The target was the FAD assembly factor SdhE from Suttonella: MNPRLKWLCRRGMKELDLLMESYLQQDYPQASKARQVAFEKLLGYQDPLILDLLFGRERDADAEVQALIDILHDYQVAKAGE

The starting binder was an antibody Fv: VH: EVQLVQSGGDLVQPGGSLRLSCAVSGFTGSPPLMTWVRQAPGRGLEWVSLIFLFNIIFYADSVKGRFTISRDNSKNTLYLQMNSLRVEDTAVYYCARAQRTPKGRWVPAYWGQGTLVTVSS VL: DIQMTQSPSALSASVGDRVTITCQASQDIRDLLNWYQQKPGKAPKLLIYDADSLETGVPSRFSGGGSGTDFTFTISSLQPEDIATYYCHQTRSTPETFGQGTKVELK

In silico complex, binder last:
Amino acid sequence: MNPRLKWLCRRGMKELDLLMESYLQQDYPQASKARQVAFEKLLGYQDPLILDLLFGRERDADAEVQALIDILHDYQVAKAGE
Amino acid sequence: EVQLVQSGGDLVQPGGSLRLSCAVSGFTGSPPLMTWVRQAPGRGLEWVSLIFLFNIIFYADSVKGRFTISRDNSKNTLYLQMNSLRVEDTAVYYCARAQRTPKGRWVPAYWGQGTLVTVSS
Amino acid sequence: DIQMTQSPSALSASVGDRVTITCQASQDIRDLLNWYQQKPGKAPKLLIYDADSLETGVPSRFSGGGSGTDFTFTISSLQPEDIATYYCHQTRSTPETFGQGTKVELK
């Protein structure tokens, strides 16, 4: 796991930390380069914007970031033990 | 068919505690966003709390520090732990499950039947 | 916090009448506005989401419109089963506030 990316997953809101670290550990290593770039871009956003994107209150103009938001919803399903 | 079945309502004295439950069935996957909404007798709807993705949680100011929302995804059950109850907490409490709209928004769409909580001496 | 103000608080109308309810937000909520119907002793029922989108299974006589701060809800031809209290609801930010409600009664 890239130590810089692990540090960037620490947001000051532990629920977002868990979400971002889970993606970084489980999907990021096998993700396409475009998806990896989108995740790093998302990590650069401030928490209120990330929350608005997750709640669907905002949409990102970058289609790869928006597709990643949709993937993060699927993490809830997998983690819940459906 | 999606169903939300509520339980745990009672008559309690001020300062008391009560836990409400909301059992969810009839959908695939864990419910990403669930909410509690209450309605005092003869009054309108008042938002209480929500829980979203990996336990992202918000509360109304009137209940912060006294109420705790939680869920057990293995049982598809939402809880509201209510402590330090006050007379003004008297209401019918509804749980709701949101659905994601085509625009990507989460909107409460499936509601429990409501459970009455009465706080009086 | 975003305040939601409905008008009127109550109205009486006859079967077949056009009914219009308005909802005003204290700040811009774009189209993040829902409408609910509640009958006595029952849970709220979602009718309209995203200001103007009709929920599945809801009769087409119900409609919504507006954006920003000013919203309308319309019943094109009132039916006896539409007697209820109607609430607007914003999801722009927490707390996700409701309007105070509009009670619709049969004349």

Binder residues are marked HC (heavy chain) or LC (light chain) and numbered sequentially along each chain. Unmarked residues belong to the target.

The site combined a largely hydrophobic, mostly helical surface (Met13, Leu18, Leu19, Leu51, Leu54 and Phe55) with polar regions around Asp52, Arg57 and Glu58 and around Asp70, His73 and Asp74. CDR-H2 covered the hydrophobic surface, the LC met the Arg57 loop, and CDR-H3 reached Asp70. All structures and effects on binding were computed, not measured.

## Candidate 1

HC Arg100Tyr replaced a CDR-H3 arginine that formed a salt bridge with Asp70. The variant was predicted to perform far worse than the current lead, the starting design. No reliable pose emerged, so loss of the charge pair was only a plausible explanation.

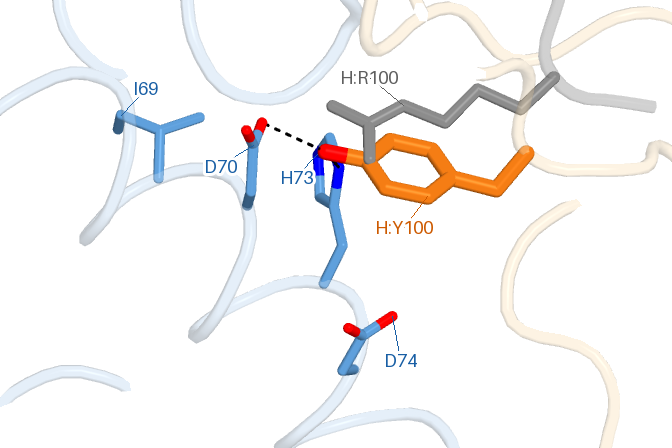
HC Arg100Tyr near Asp70, His73 and Asp74, with the old side chain gray, the new one orange and target residues blue. Only one of the repeated predictions is pictured each time, with dashes for its possible hydrogen bonds; the discussion ignores those that don't recur across predictions.

## Candidate 2

LC Arg30Glu and LC Arg92Trp replaced arginines that paired with Glu58 and Asp52, respectively, and also hydrogen-bonded to Arg57. The computed verdict was an impaired binder. LC Glu30 only grazed Arg57, while LC Trp92 kept its backbone hydrogen bond. Losing both salt bridges probably outweighed a new bond between HC Arg100 and His73, though neither mutation was tested alone.

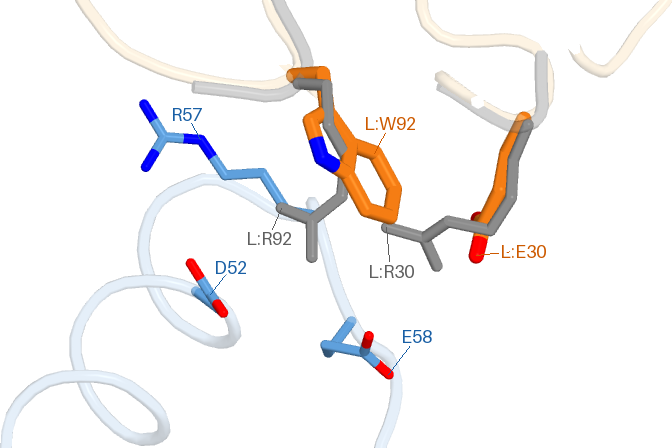
LC Arg92Trp and LC Arg30Glu with Asp52, Arg57 and Glu58.

## Candidate 3

HC Phe54Trp enlarged a CDR-H2 residue that lay against Leu18, Leu19, Tyr75 and Lys79 and made a backbone hydrogen bond to Gln76. Predicted binding was on par with the current lead, which was retained. The tryptophan rested on Leu18 and Gln76, suggesting that a larger aromatic ring could fit but added nothing.

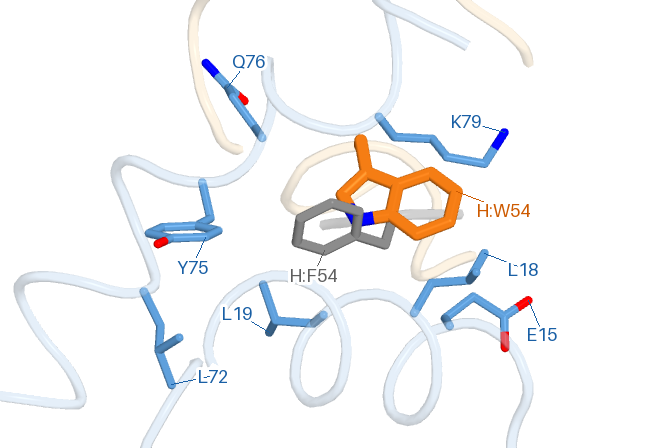
HC Phe54Trp with Leu18, Leu19, Tyr75, Gln76 and Lys79.

## Candidate 4

HC Leu53Ile altered a CDR-H2 contact with Leu54, His73 and Gln76, while LC Arg30Lys altered the CDR-L1 partner of Arg57 and Glu58. Together they favored binding in the model, and this design became the current lead.

HC Ile53 packed only against His73, and LC Lys30 preserved the arginine's interactions. Elsewhere, HC Arg100 gained a hydrogen bond to His73 and LC Arg92 a salt bridge with Glu58. These polar gains may have outweighed the lost packing, but neither mutation could be credited separately.

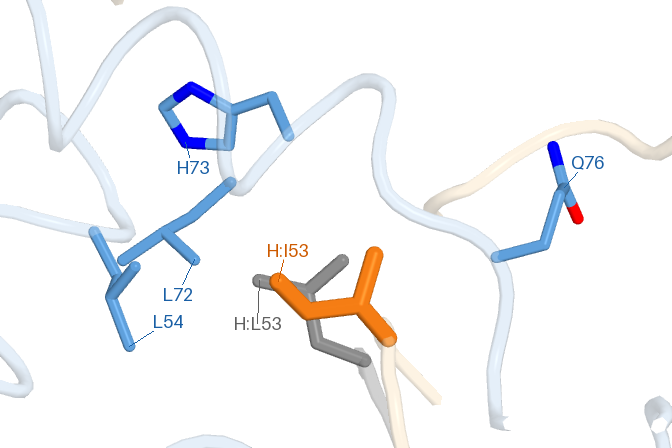
HC Leu53Ile with Leu54, Leu72, His73 and Gln76.

## Candidate 5

HC Pro32Lys changed a CDR-H1 residue that had no lasting contact with the target. This variant was expected to bind better, and it became the current lead. The lysine lay along His73 and formed a salt bridge with Asp74, while HC Arg100 lost its hydrogen bond to His73. A long, positive side chain apparently suited this acidic edge, although removing proline may also have relaxed the loop.

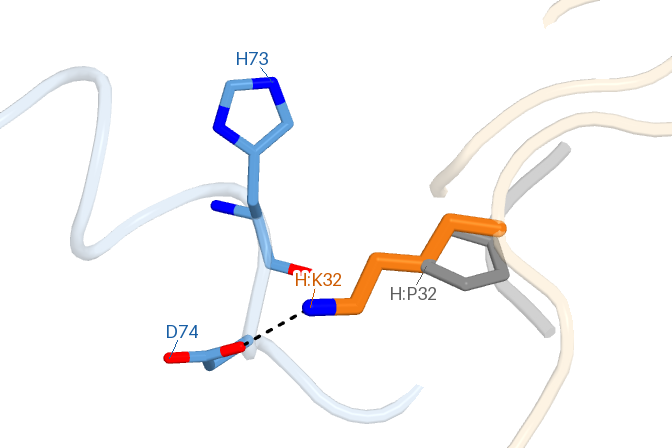
HC Pro32Lys with His73 and Asp74.

## Candidate 6

HC Ile56Thr changed a CDR-H2 residue nestled against Met13, Glu15, Leu51 and Phe55, and LC Thr91Ile changed a CDR-L3 residue whose backbone bonded to Arg57. The variant was predicted to perform worse than the current lead. LC Ile91 kept that bond, but HC Thr56 only brushed the target and HC Phe54 left Leu18. The smaller, more polar threonine probably covered the hydrophobic patch poorly.

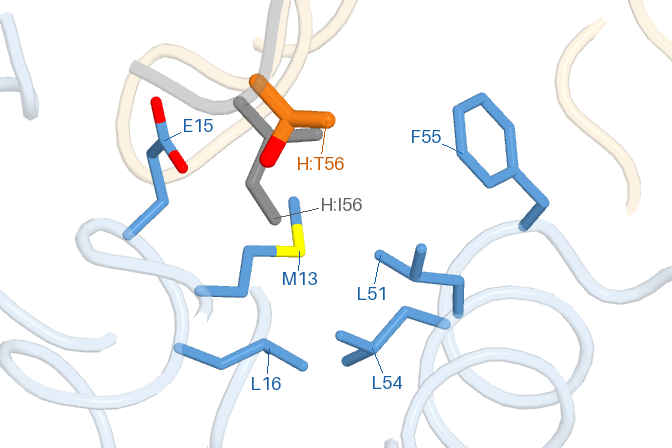
HC Ile56Thr with Met13, Glu15, Leu51 and Phe55.

## Candidate 7

HC Leu50Asp replaced a CDR-H2 contact with Phe55, and HC Arg100Asn replaced the partner of Asp70. The modelled verdict was a severely impaired binder. Neither new residue held a stable contact. Aspartate is a poor match for a phenyl ring, and asparagine lacks arginine's reach and charge, so either could have contributed.

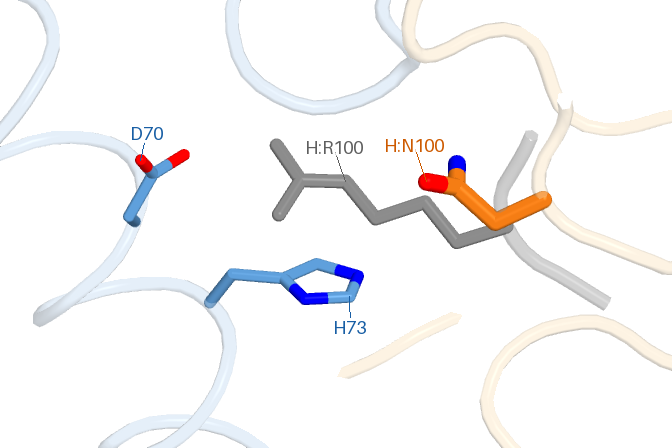
HC Arg100Asn with Asp70 and His73.

## Candidate 8

LC Thr91Ile was next made alone, at the position whose backbone bonded to Arg57. Computed binding matched that of the current lead, which stayed in place. The bond survived, as a backbone interaction reasonably would. This pointed to HC Ile56Thr as the liability in candidate 6, while the separation of HC Phe54 from Leu18 recurred here without evident cost.

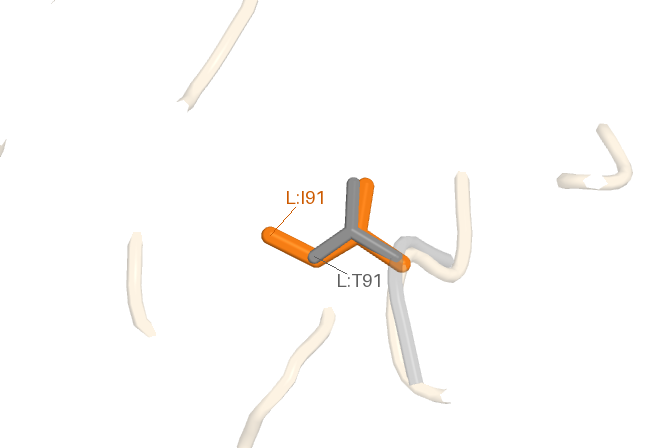
LC Thr91Ile, with no target residue near enough to draw.

## Candidate 9

HC Ile53Met and HC Ile56Tyr altered the contacts with His73 and the Met13 patch, respectively, and LC Ser93Arg replaced a CDR-L3 residue that grazed Arg57. The combination was predicted to disfavor binding strongly. The pose was too uncertain for contacts to explain why. Crowding by tyrosine and repulsion between LC Arg93 and Arg57 were both possible.

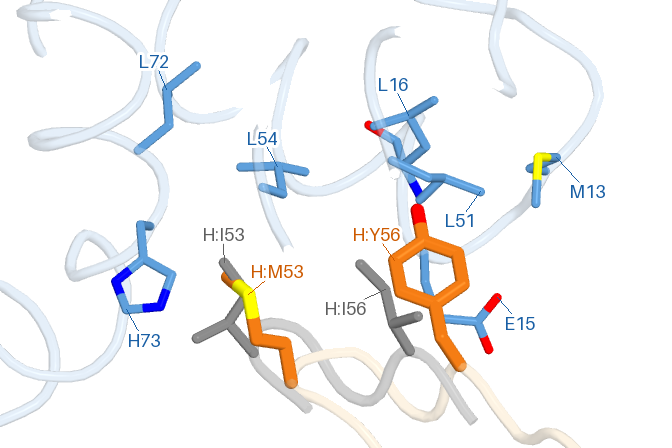
HC Ile56Tyr and HC Ile53Met with Met13, Glu15, Leu51, Leu54 and His73.

## Candidate 10

LC Ile29Val shortened a CDR-L1 side chain with no persistent target contact. The variant was expected to bind about as well as the current lead and was not adopted. Valine also stayed clear of the target, consistent with a conservative change outside the interface.

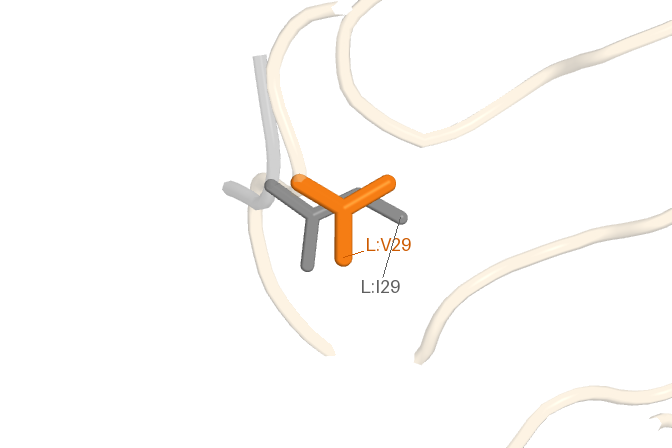
LC Ile29Val, with no target residue within drawing range.

## Candidate 11

LC Ser93Ala removed the hydroxyl from a residue in marginal contact with Arg57. In the model it performed on par with the current lead and was set aside. Alanine touched Arg57 just as lightly, so the hydroxyl probably contributed little.

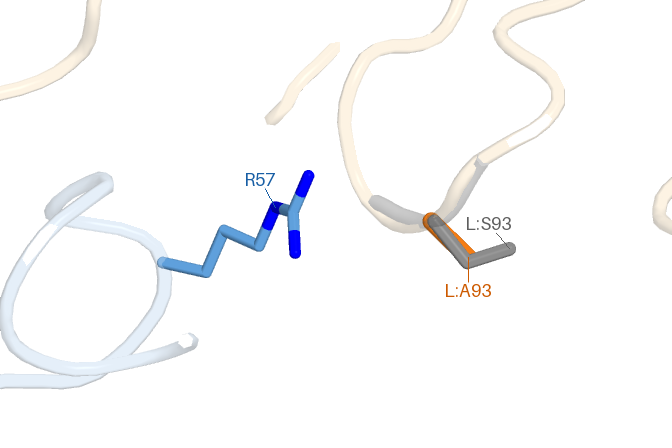
LC Ser93Ala beside Arg57.

## Candidate 12

HC Ile56Lys put a charge where isoleucine met Met13, Glu15, Leu51 and Phe55. The predicted verdict was a much poorer binder. Lysine merely skimmed Leu51 and formed no salt bridge with Glu15. HC Phe54 shifted from Leu18 and Tyr75 toward Met13, Glu15 and Leu16, and HC Ile53 lost His73. As with threonine, a polar side chain seemed unable to replace the hydrophobic packing.

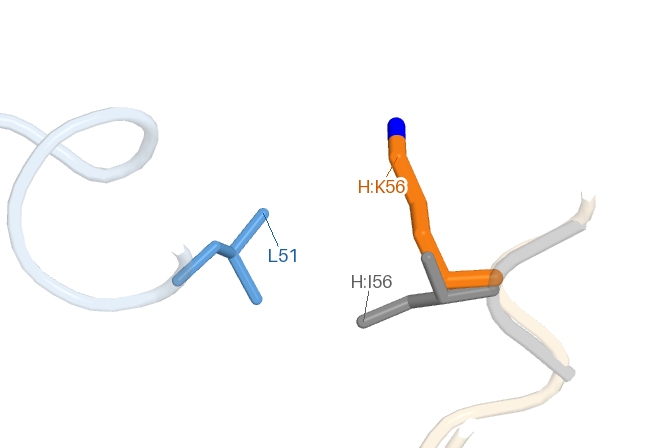
HC Ile56Lys near Leu51, with the old binder overlaid on the new pose.

## Candidate 13

HC Gly29Ser, HC Trp106Ser and LC Thr91Ile were combined. The CDR-H1 glycine had no stable contact, the CDR-H3 tryptophan lay against Phe55 and His73, and the threonine's backbone bonded to Arg57. Predicted binding was better than that of the current lead, and all three mutations were carried forward.

HC Ser29 remained unengaged, HC Ser106 scarcely reached the tryptophan's partners, and LC Ile91 kept its bond. HC Ile53 gained packing against Leu54, but HC Lys32 lost its salt bridge with Asp74. The contacts did not readily explain the gain. Removing bulk may have let neighboring loops settle, but that mutation was not isolated.

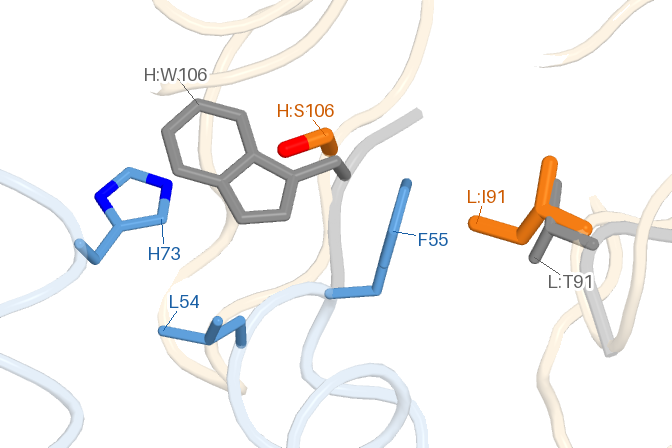
HC Trp106Ser and LC Thr91Ile with Leu54, Phe55 and His73.

## Candidate 14

HC Phe54Arg replaced the ring now contacting Leu18, Leu19, Tyr75 and Val77, and LC Leu32Met changed a CDR-L1 contact with Arg57. The pair strongly disfavored modelled binding. Methionine still met Arg57, but HC Arg54 retained only Leu19 and Val77, and HC Ile56 lost Met13 and Phe55. Charge on a hydrophobic surface was the likelier cause, and the restored salt bridge from HC Lys32 to Asp74 evidently did not compensate.

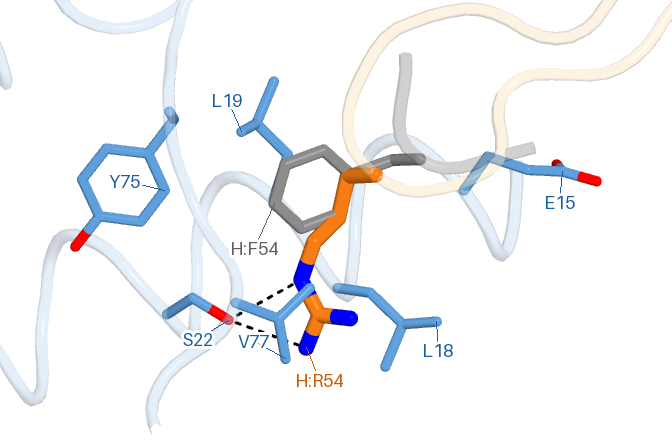
HC Phe54Arg with Leu18, Leu19, Tyr75 and Val77.

## Candidate 15

HC Phe54Leu replaced the same ring. It came with HC Gly104Ser, where CDR-H3 brushed Leu54, Phe55, Gly56 and Arg59, and LC Thr94Pro, where CDR-L3 brushed Arg57. This variant was expected to bind worse than the current lead. HC Leu54 met Glu15, Leu19 and Val77 but not Leu18 or Tyr75, and the other new residues stayed peripheral. Lost aromatic coverage was a plausible cause, though serine or proline could also have altered loop shape.

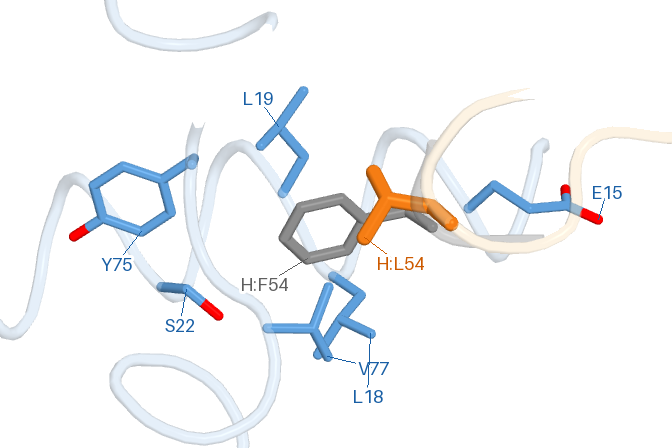
HC Phe54Leu with Glu15, Leu18, Leu19, Tyr75 and Val77.

## Candidate 16

HC Phe52Gly removed a CDR-H2 ring seated against Leu54, Phe55 and His73, and LC Ser93Asp changed the light contact with Arg57. The variant was predicted to perform far worse than the current lead. Neither new residue engaged the target steadily, and HC Lys32, HC Leu50 and HC Phe54 all lost packing. Since LC Ser93 had tolerated alanine, the missing ring was the stronger suspect, although the added charge was not ruled out.

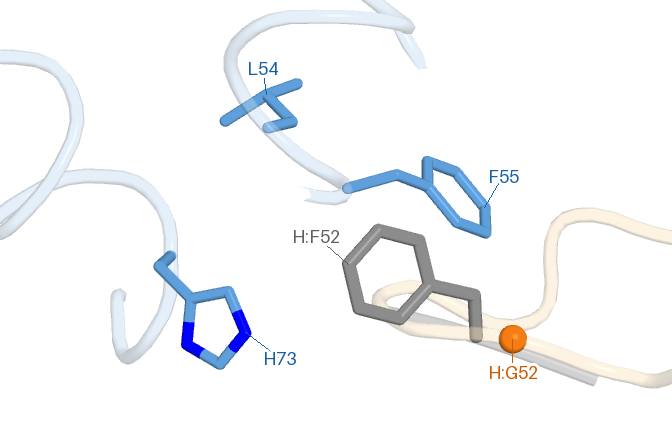
HC Phe52Gly with Leu54, Phe55 and His73.

## The final design and what the predictions favored

Candidate 13 was the best design, with far better predicted binding than the start. It carried HC Gly29Ser, HC Pro32Lys, HC Leu53Ile, HC Trp106Ser, LC Arg30Lys and LC Thr91Ile.

Final sequence: VH: EVQLVQSGGDLVQPGGSLRLSCAVSGFTSSPKLMTWVRQAPGRGLEWVSLIFIFNIIFYADSVKGRFTISRDNSKNTLYLQMNSLRVEDTAVYYCARAQRTPKGRSVPAYWGQGTLVTVSS VL: DIQMTQSPSALSASVGDRVTITCQASQDIKDLLNWYQQKPGKAPKLLIYDADSLETGVPSRFSGGGSGTDFTFTISSLQPEDIATYYCHQIRSTPETFGQGTKVELK

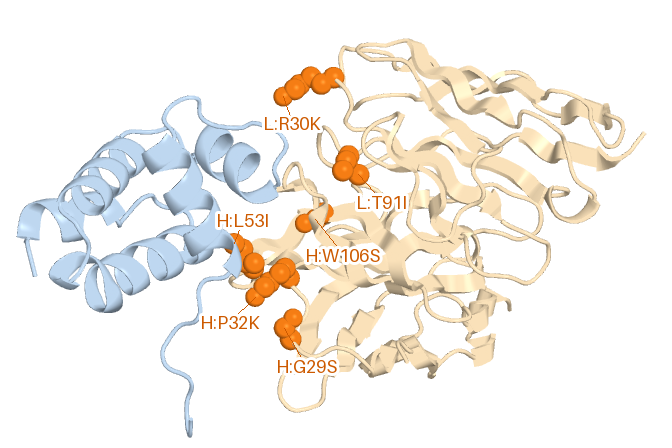
The final complex, with the target pale blue, the binder pale orange and side chains that differ from the start as orange spheres.

The predictions favored a hydrophobic CDR-H2 core: aromatic rings at HC 52 and HC 54, branched aliphatic side chains at HC 53 and HC 56, and HC Leu50 against Phe55. Around it, they favored positive residues facing target acids, with HC Arg100 at Asp70, HC Lys32 by His73 and Asp74, and LC Lys30 and LC Arg92 at the Asp52 and Glu58 patch. LC 29, LC 91 and LC 93 tolerated modest changes, and HC 106 did not need tryptophan in the final combination.

The changes to avoid, several inferred from combined mutations, were placing polar or charged side chains in the core, removing the rings at HC 52 or HC 54, and giving up the positive charges facing Asp70, Asp52 and Glu58.